The surface this binder covers is mostly helical. It mixes oily and aromatic side chains with charged and polar ones, and a short stretch of loop completes it. The target is a phage head protein from an unclassified Pseudomonas, and the binder is an 80-residue minibinder that meets it with four strands. Every structure and every binding outcome here is computed, not measured, so each effect is a prediction.

Target sequence: MQSPPCRRWLASHDPFWPRIDLTTLRHALDLCPSVSDVRLELATRVAVDHVAQDLAHWRKVLREQGYRYLEDLPVATDKQPGLACTYLRAVQVQTRQLLQRGFDSAAEVSHE
Starting design: SEEIEEKIYEVVKEVLGVESDSDIEVTIKLIVSEGDDMAFNLPVIKDGTLYMILLNLRYDENGKLVPVSVYLPNAGPANQ

Structure prediction before any mutation:
């Protein structure tokens, strides 16, 4: 069954990349209530696809070293961010940018 | 910017033990920029071998660009 528009998390096409918790992301972005769950999910999907593509060679190298999931890497902090932290921040920032570029109090998103 | 690119080459040369910019080929991909923090994916070709470097740079309180972290998959986080 196709999930409802308020899906809790968004998975990348490749399971190497961590799922994005859309509830946590909405709070982290401090979104205007007028931003629908559907708009958030669509913008986040675009951001996930872009970041995963930007880091595709990292996935290849890490899989060759035996890491099945990005989350298998050591946890990083804001003082010494690793790839997982960088991925999640990049998704967050790009999602915000996509939502802002939409100009939208009415649910229409047309730009990356 | 030219300043950021120069810093990136400086860090890459130090990490890979290279003396000249002409000995490496760096592709600079900005992953995220937020405030004074930046993260780059840096595929580097040295002697025909591809190295992957994740570089976090930050402008410090004096406006100086400093490396916050450098990560290479084979060695883990670099401390050197």
């Amino acid at each position: 069954m196709q999930s409802p528009p308020c899906r809790r998390w968004l998975a990348s096409h490749d399971p190497f990349w961590p799922r994005i918790d859309l509830t946590t992301l909405r709070h982290a972005l401090d979104l205007c209530p007028s931003v629908s769950d559907v708009r958030l999910e669509l913008a986040t999907r675009v951001a996930v696809d872009h970041v995963a593509q930007d880091l595709a060679h990292w996935r290849k190298v890490l899989r060759e070293q035996g890491y099945r999931y990005l989350e298998d890497l050591p946890v990083a902090t804001d003082k010494q961010p690793g790839l997982a932290c960088t991925y999640l921040r990049a998704v967050q920032v790009q999602t915000r940018q996509l939502l802002q570029r939409g100009f939208d109090s009415a649910a229409e998103v047309s730009h990356e | 910017s030219e300043e950021i690119e120069e810093k990136i080459y400086e860090v890459v040369k130090e990490v890979l033990g290279v003396e000249s910019d002409s000995d490496i080929e760096v592709t600079i991909k900005l992953i995220v920029s937020e405030g004074d923090d930046m993260a780059f994916n840096l595929p580097v070709i040295k002697d025909g071998t591809l190295y992957m470097i994740l570089l976090n740079l930050r402008y410090d309180e004096n406006g100086k660009l400093v490396p916050v972290s450098v990560y290479l998959p084979n060695a883990g986080p670099a401390n050197q």

In the starting model, the binder's Asn41, Met52, Leu54, Tyr71 and Pro73 all touch the target's Trp58, while its Ile31, Val32 and Glu34 reach Leu55, Thr86, Arg89, Ala90 and Val93. The parent is always the best design so far, beginning with this one.

Q: Claim: the L72S variant and the parent bind the target about equally. True or false?

A: False; the variant is predicted to bind better, and it becomes the new parent. Position 72 is on strand 4, and neither the old leucine nor the new serine holds a steady contact with the target. Elsewhere, the binder's Val32 loses its packing on the target's Val93. The contacts therefore don't explain the gain.

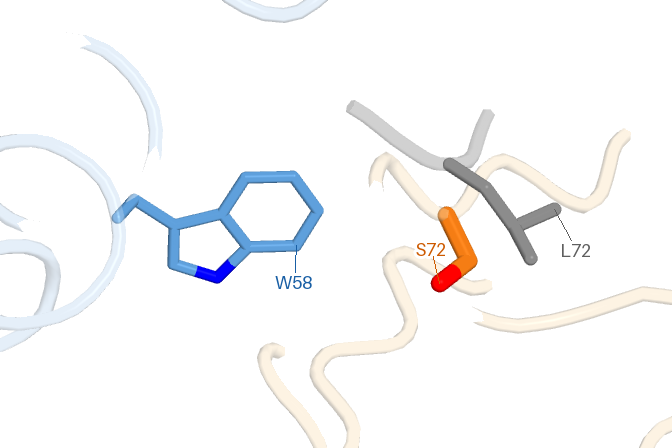
L72S in close-up, with the old side chain in gray, the new one in orange and the target's Trp58 in blue. Here and below, any dashes link polar atoms that lie close in one sampled model; some don't hold up in repeat predictions, and the text doesn't count them.

Q: Is N41Y tolerated without loss of affinity?

A: No, a loss of affinity is predicted, and the parent stays. On strand 2, the parent's Asn41 side chain hydrogen-bonds to the backbone of the target's Asp54 and to Trp58, and it also packs on Leu55. The model can't place Tyr41 reliably. Tyrosine is much larger than asparagine, so it probably can't keep this compact set of contacts.

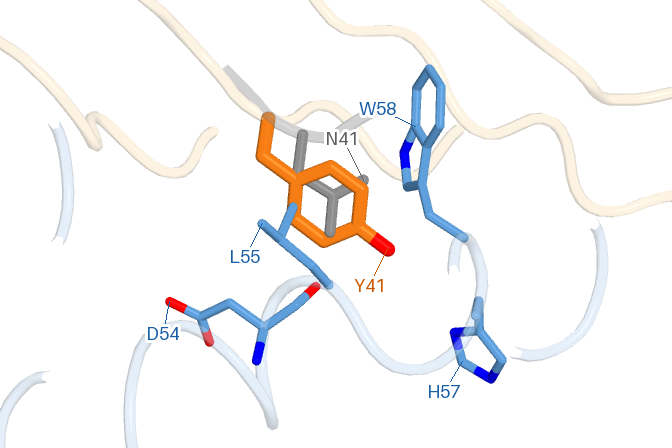
N41Y in close-up, with the target's Asp54, Leu55, His57 and Trp58.

Q: Is A39Q a gain-of-affinity substitution?

A: No, it is predicted to reduce affinity, so the parent is kept. Ala39, on strand 2, only grazes the target's Thr86, whereas Gln39 forms a hydrogen bond with it. The added bond evidently doesn't pay for itself in the prediction. One possible reason is the cost of burying a larger, polar side chain where a small one sat.

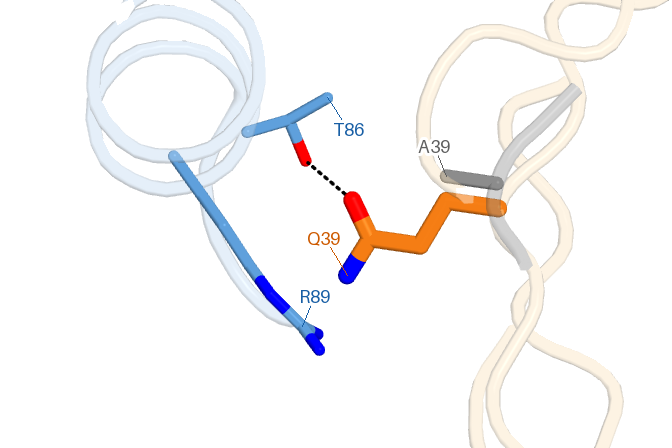
A39Q in close-up, with the target's Thr86 and Arg89.

Q: After K29L+D37Y, how well does this binder bind?

A: Probably less well than before; the parent is unchanged. Asp37, on strand 2, forms a salt bridge with the target's Arg89, and Lys29, on strand 1, sits near the target's Asp54 with little contact. Both mutations remove a charge that faces its opposite, which may account for the loss. The variant's own pose is uncertain, and the two effects can't be separated.

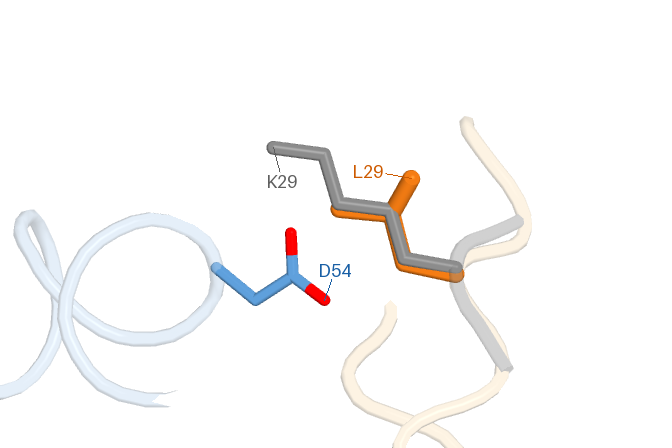
K29L in close-up, with the variant laid onto the parent's pose and the target's Asp54 shown.

Q: Rate I31V+N41L+S72L: helps, hurts, or neutral?

A: Hurts, and by a large margin in the prediction, so the parent holds. Ile31, on strand 1, packs on the target's Thr86, and I31V trims it slightly. N41L removes the side chain that hydrogen-bonds to Asp54 and Trp58, while S72L restores the original leucine. No reliable pose shows the new contacts. Losing asparagine's polar group is a likely contributor, but nothing here isolates it.

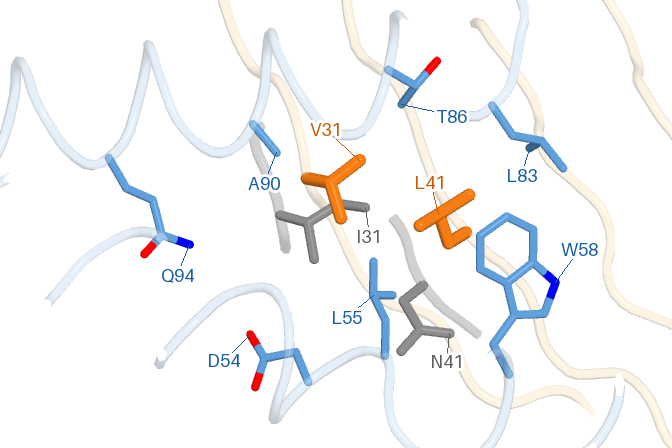
N41L and I31V in close-up, with the target's Asp54, Leu55, Trp58, Leu83, Thr86, Ala90 and Gln94.

Q: Claim: the I31A+S69F+P73Q variant and the parent bind the target about equally. True or false?

A: False; the variant is predicted to bind far worse, and the parent remains. Ile31 packs on the target's Thr86. On strand 4, Ser69 packs on Gln80, while Pro73 packs on Trp58, Val61 and Leu62 and its backbone hydrogen-bonds to Gln65. Polar glutamine probably suits that oily patch less well than proline. Still, the three mutations come together, and the variant's contacts can't be read with confidence.

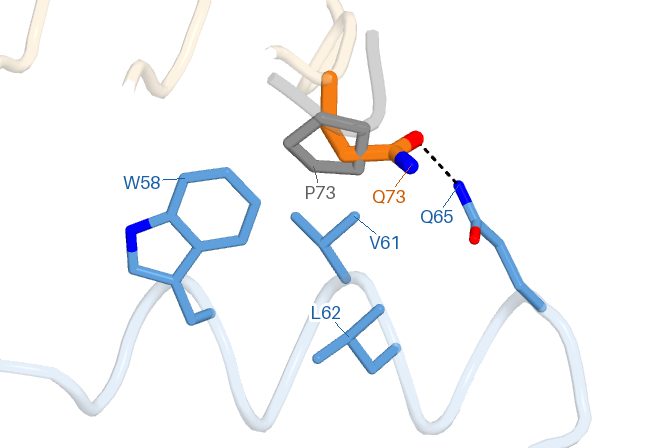
P73Q in close-up, with the target's Trp58, Val61, Leu62 and Gln65.

Q: Is L30F+I31V+N56F tolerated without loss of affinity?

A: No, a large loss is predicted, and the parent stays in place. Leu30, on strand 1, and Asn56, on strand 3, make only slight contact with the target's Asp54 and Pro81; Ile31 packs on Thr86. Two of the mutations bring in bulky phenylalanines, which may be hard to fit. The model settles on no dependable pose, so blame can't be assigned.

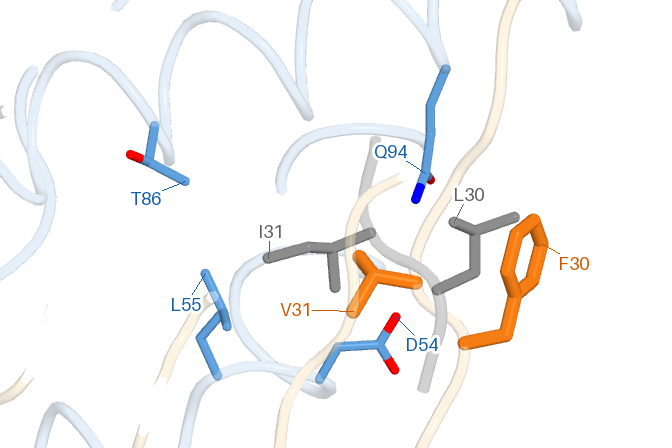
I31V and L30F in close-up, with the target's Asp54, Leu55, Thr86 and Gln94.

Q: Is L30R a gain-of-affinity substitution?

A: No, it is predicted to reduce affinity sharply, and the parent is retained. A positive arginine near the target's Asp54 might look attractive, but Leu30 hardly meets that residue. Because leucine contributes so little contact, the interface alone doesn't explain the size of the loss. A longer, charged side chain may simply not fit here, and the variant's placement is unreliable.

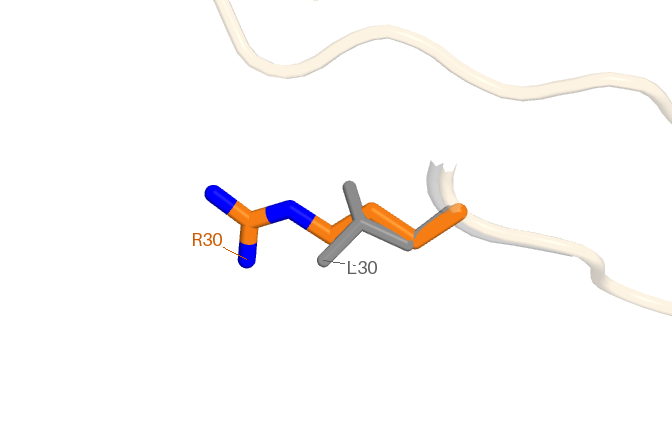
L30R in close-up, with the variant laid onto the parent's pose and no target residue near enough to draw.

Q: After V32N, how well does this binder bind?

A: Probably much less well than before, so the parent carries on. Val32, on strand 1, packs on the target's Arg89 and Ala90. Asparagine is of similar size but polar, so the likely problem is the loss of an oily surface. This mutation is made alone, so the predicted drop belongs to it, even though the new pose is unclear.

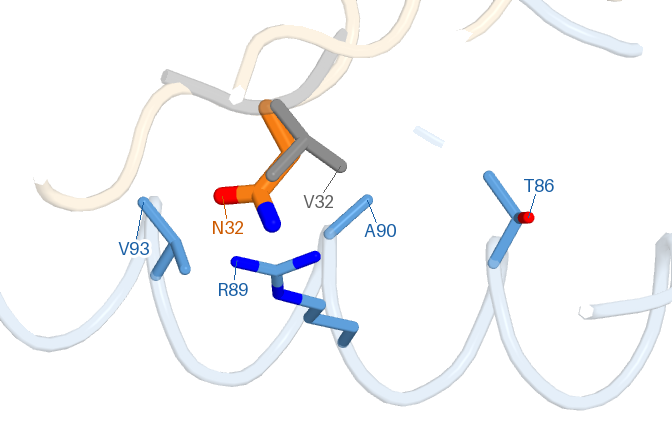
V32N in close-up, with the variant laid onto the parent's pose and the target's Thr86, Arg89, Ala90 and Val93 shown.

Q: Rate I31P+S72M: helps, hurts, or neutral?

A: Hurts, with a large predicted loss; the parent is not replaced. Ile31 packs on the target's Thr86 from within strand 1, while Ser72 has no steady contact. Proline lacks the backbone hydrogen that strands use for pairing, so I31P may disturb the strand itself. That remains an inference, since S72M comes with it and the pose is in doubt.

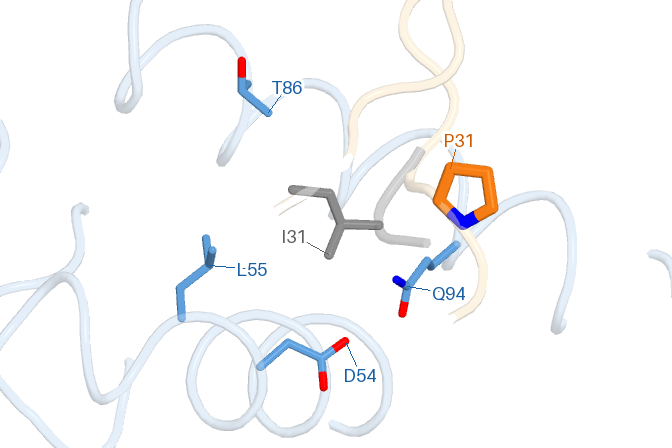
I31P in close-up, with the variant laid onto the parent's pose and the target's Asp54, Leu55, Thr86 and Gln94 shown.

Q: Claim: the E34S+I53M+L54N variant and the parent bind the target about equally. True or false?

A: False; the variant is predicted to bind far worse, and the parent stands. Glu34, on strand 1, pairs its charge with the target's Arg89 and packs on Val93. On strand 3, Leu54 packs on Trp58, Leu83 and Thr86, while Ile53 makes only marginal contact with Trp58. Serine gives up the charge and asparagine the oily surface, and either could matter. The model offers no firm pose to decide between them.

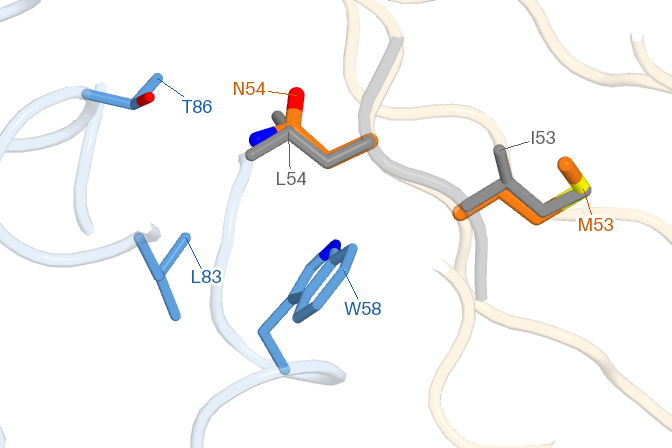
L54N and I53M in close-up, with the variant laid onto the parent's pose and the target's Trp58, Leu83 and Thr86 shown.

Q: Is N56I tolerated without loss of affinity?

A: Yes, and affinity is even predicted to improve greatly, which makes this the new parent. Asn56 hardly meets the target's Pro81, but Ile56 packs on it, probably because an oily side chain suits proline better than a polar one. The binder's Val32 also regains Val93, and Ser69 hydrogen-bonds to the backbone of Pro81. Leu54 gives up Thr86.

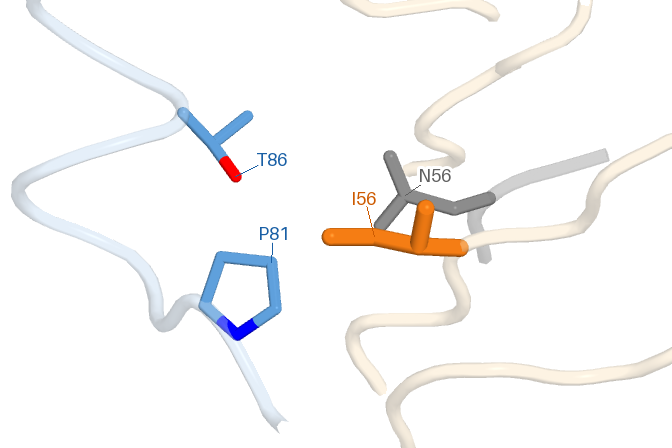
N56I in close-up, with the target's Pro81 and Thr86.

Q: Is M52I+I56M a gain-of-affinity substitution?

A: No, it is predicted to reduce affinity by a wide margin, and the parent is kept. Both positions are on strand 3, and both new side chains keep the old contacts: Ile52 with the target's His57 and Trp58, Met56 with Pro81. The visible losses lie elsewhere. Leu54 leaves Gly82, and Pro73 loses Leu62 and its backbone hydrogen bond to Gln65. Which mutation causes this is unresolved.

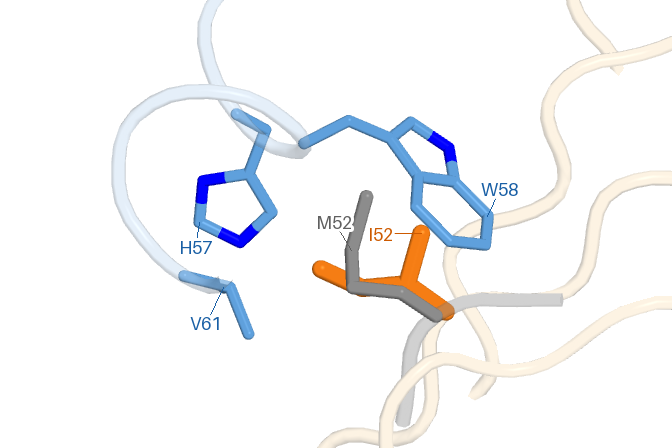
M52I in close-up, with the target's His57, Trp58 and Val61.

Q: After I53A+L54D, how well does this binder bind?

A: Probably far less well than before, leaving the parent as it is. Leu54 packs on the target's Trp58, Gly82 and Leu83, and aspartate would put a negative charge into that mostly oily setting, a likely source of trouble. Ile53, which scarcely reaches Trp58, shrinks to alanine at the same time. The shares can't be split, and the pose is not trustworthy.

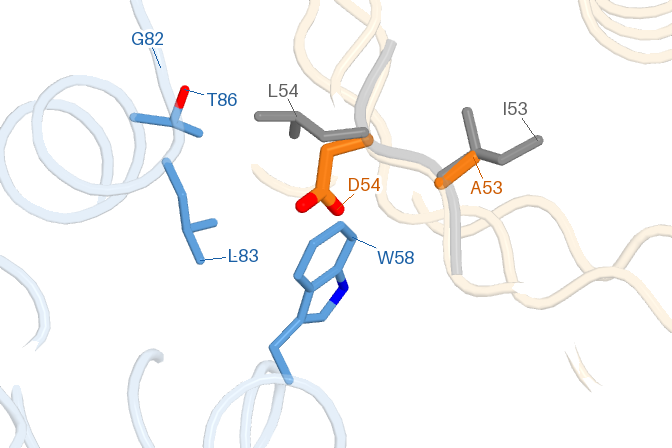
L54D and I53A in close-up, with the variant laid onto the parent's pose and the target's Trp58, Gly82, Leu83 and Thr86 shown.

Q: Rate E34A+Y71A+P73L: helps, hurts, or neutral?

A: Helps, according to the prediction, and this variant becomes the parent. Glu34 loses its salt bridge with the target's Arg89, but Ala34 packs on Val93, Arg96 and Gln97. On strand 4, position 71 trades Trp58 for Leu83, while Leu73 keeps Trp58, Val61 and Leu62 without the backbone hydrogen bond to Gln65. The whole pose shifts, bringing Ile31 onto Asp54 and Val32 onto Gln94 and Gln97, so the gain belongs to the set.

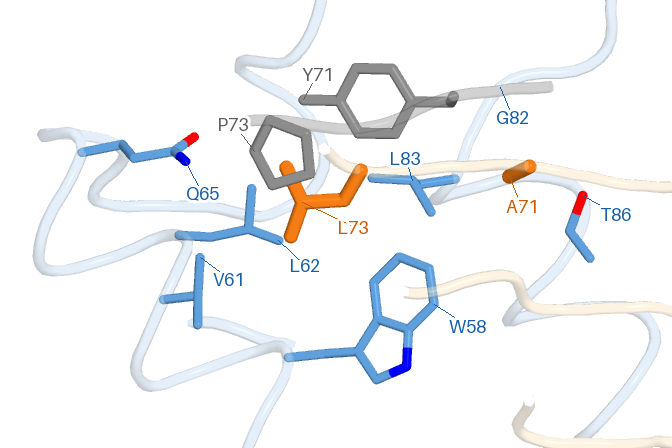
P73L and Y71A in close-up, with the target's Trp58, Val61, Leu62, Gln65, Gly82, Leu83 and Thr86.

Q: Claim: the D37E+P43K variant and the parent bind the target about equally. True or false?

A: False; the variant is predicted to bind better and replaces the parent. Both mutations are on strand 2. In the shifted pose Asp37 only packs on the target's Val93; Glu37 keeps that contact and adds a salt bridge with Arg89, plausibly because its side chain is longer. Pro43 has no steady contact, whereas Lys43 packs on and hydrogen-bonds to His57. The two gains aren't separated.

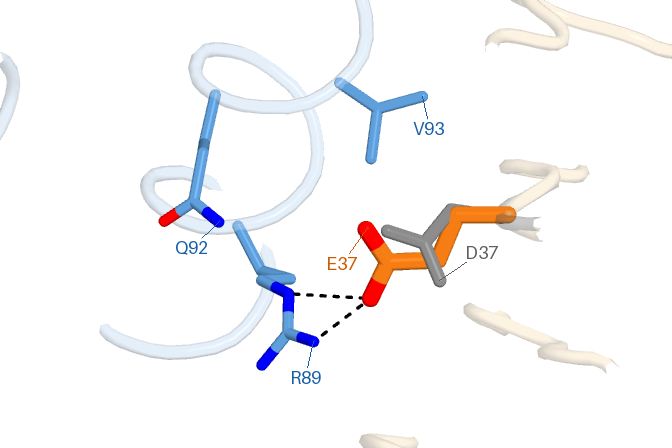
D37E in close-up, with the target's Arg89, Gln92 and Val93.

This last variant is the overall best, predicted to bind far better than the starting design. It carries L72S, N56I, E34A, Y71A, P73L, D37E and P43K.

Final design: SEEIEEKIYEVVKEVLGVESDSDIEVTIKLIVSAGDEMAFNLKVIKDGTLYMILLILRYDENGKLVPVSVASLNAGPANQ

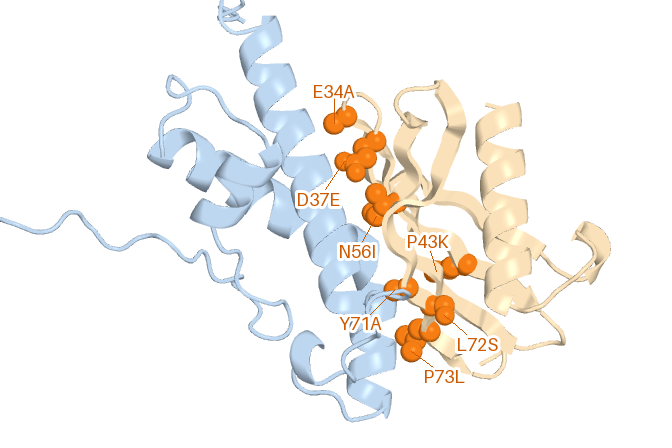
The whole final complex, with the target in pale blue, the binder in pale orange and the side chains that differ from the start as orange spheres.

Q: What does this target want from a binder?

A: The predictions favor oily side chains at the binder's positions 32, 54 and 56, facing the target's Val93, its Trp58 and Leu83, and its Thr86 and Ala90. The evidence is clearest for valine over asparagine at 32 and isoleucine over asparagine at 56. Position 73 also seems to prefer an oily residue against Trp58, Val61 and Leu62, though it only ever changes in company.

Polar groups pay where they have a partner: asparagine at 41 for Asp54 and Trp58, an acid at 37 for Arg89, and perhaps lysine at 43 for His57. The acid at 34 looks dispensable when the pose shifts, as alanine there belongs to a winning set.

The predictions advise against tyrosine at 41, glutamine at 39 and arginine at 30. They also caution, less firmly, against polar or charged residues at 54 and any of the replacements tried at 31. A new hydrogen bond alone is no guarantee of a gain, and serine's benefit at 72 remains unexplained.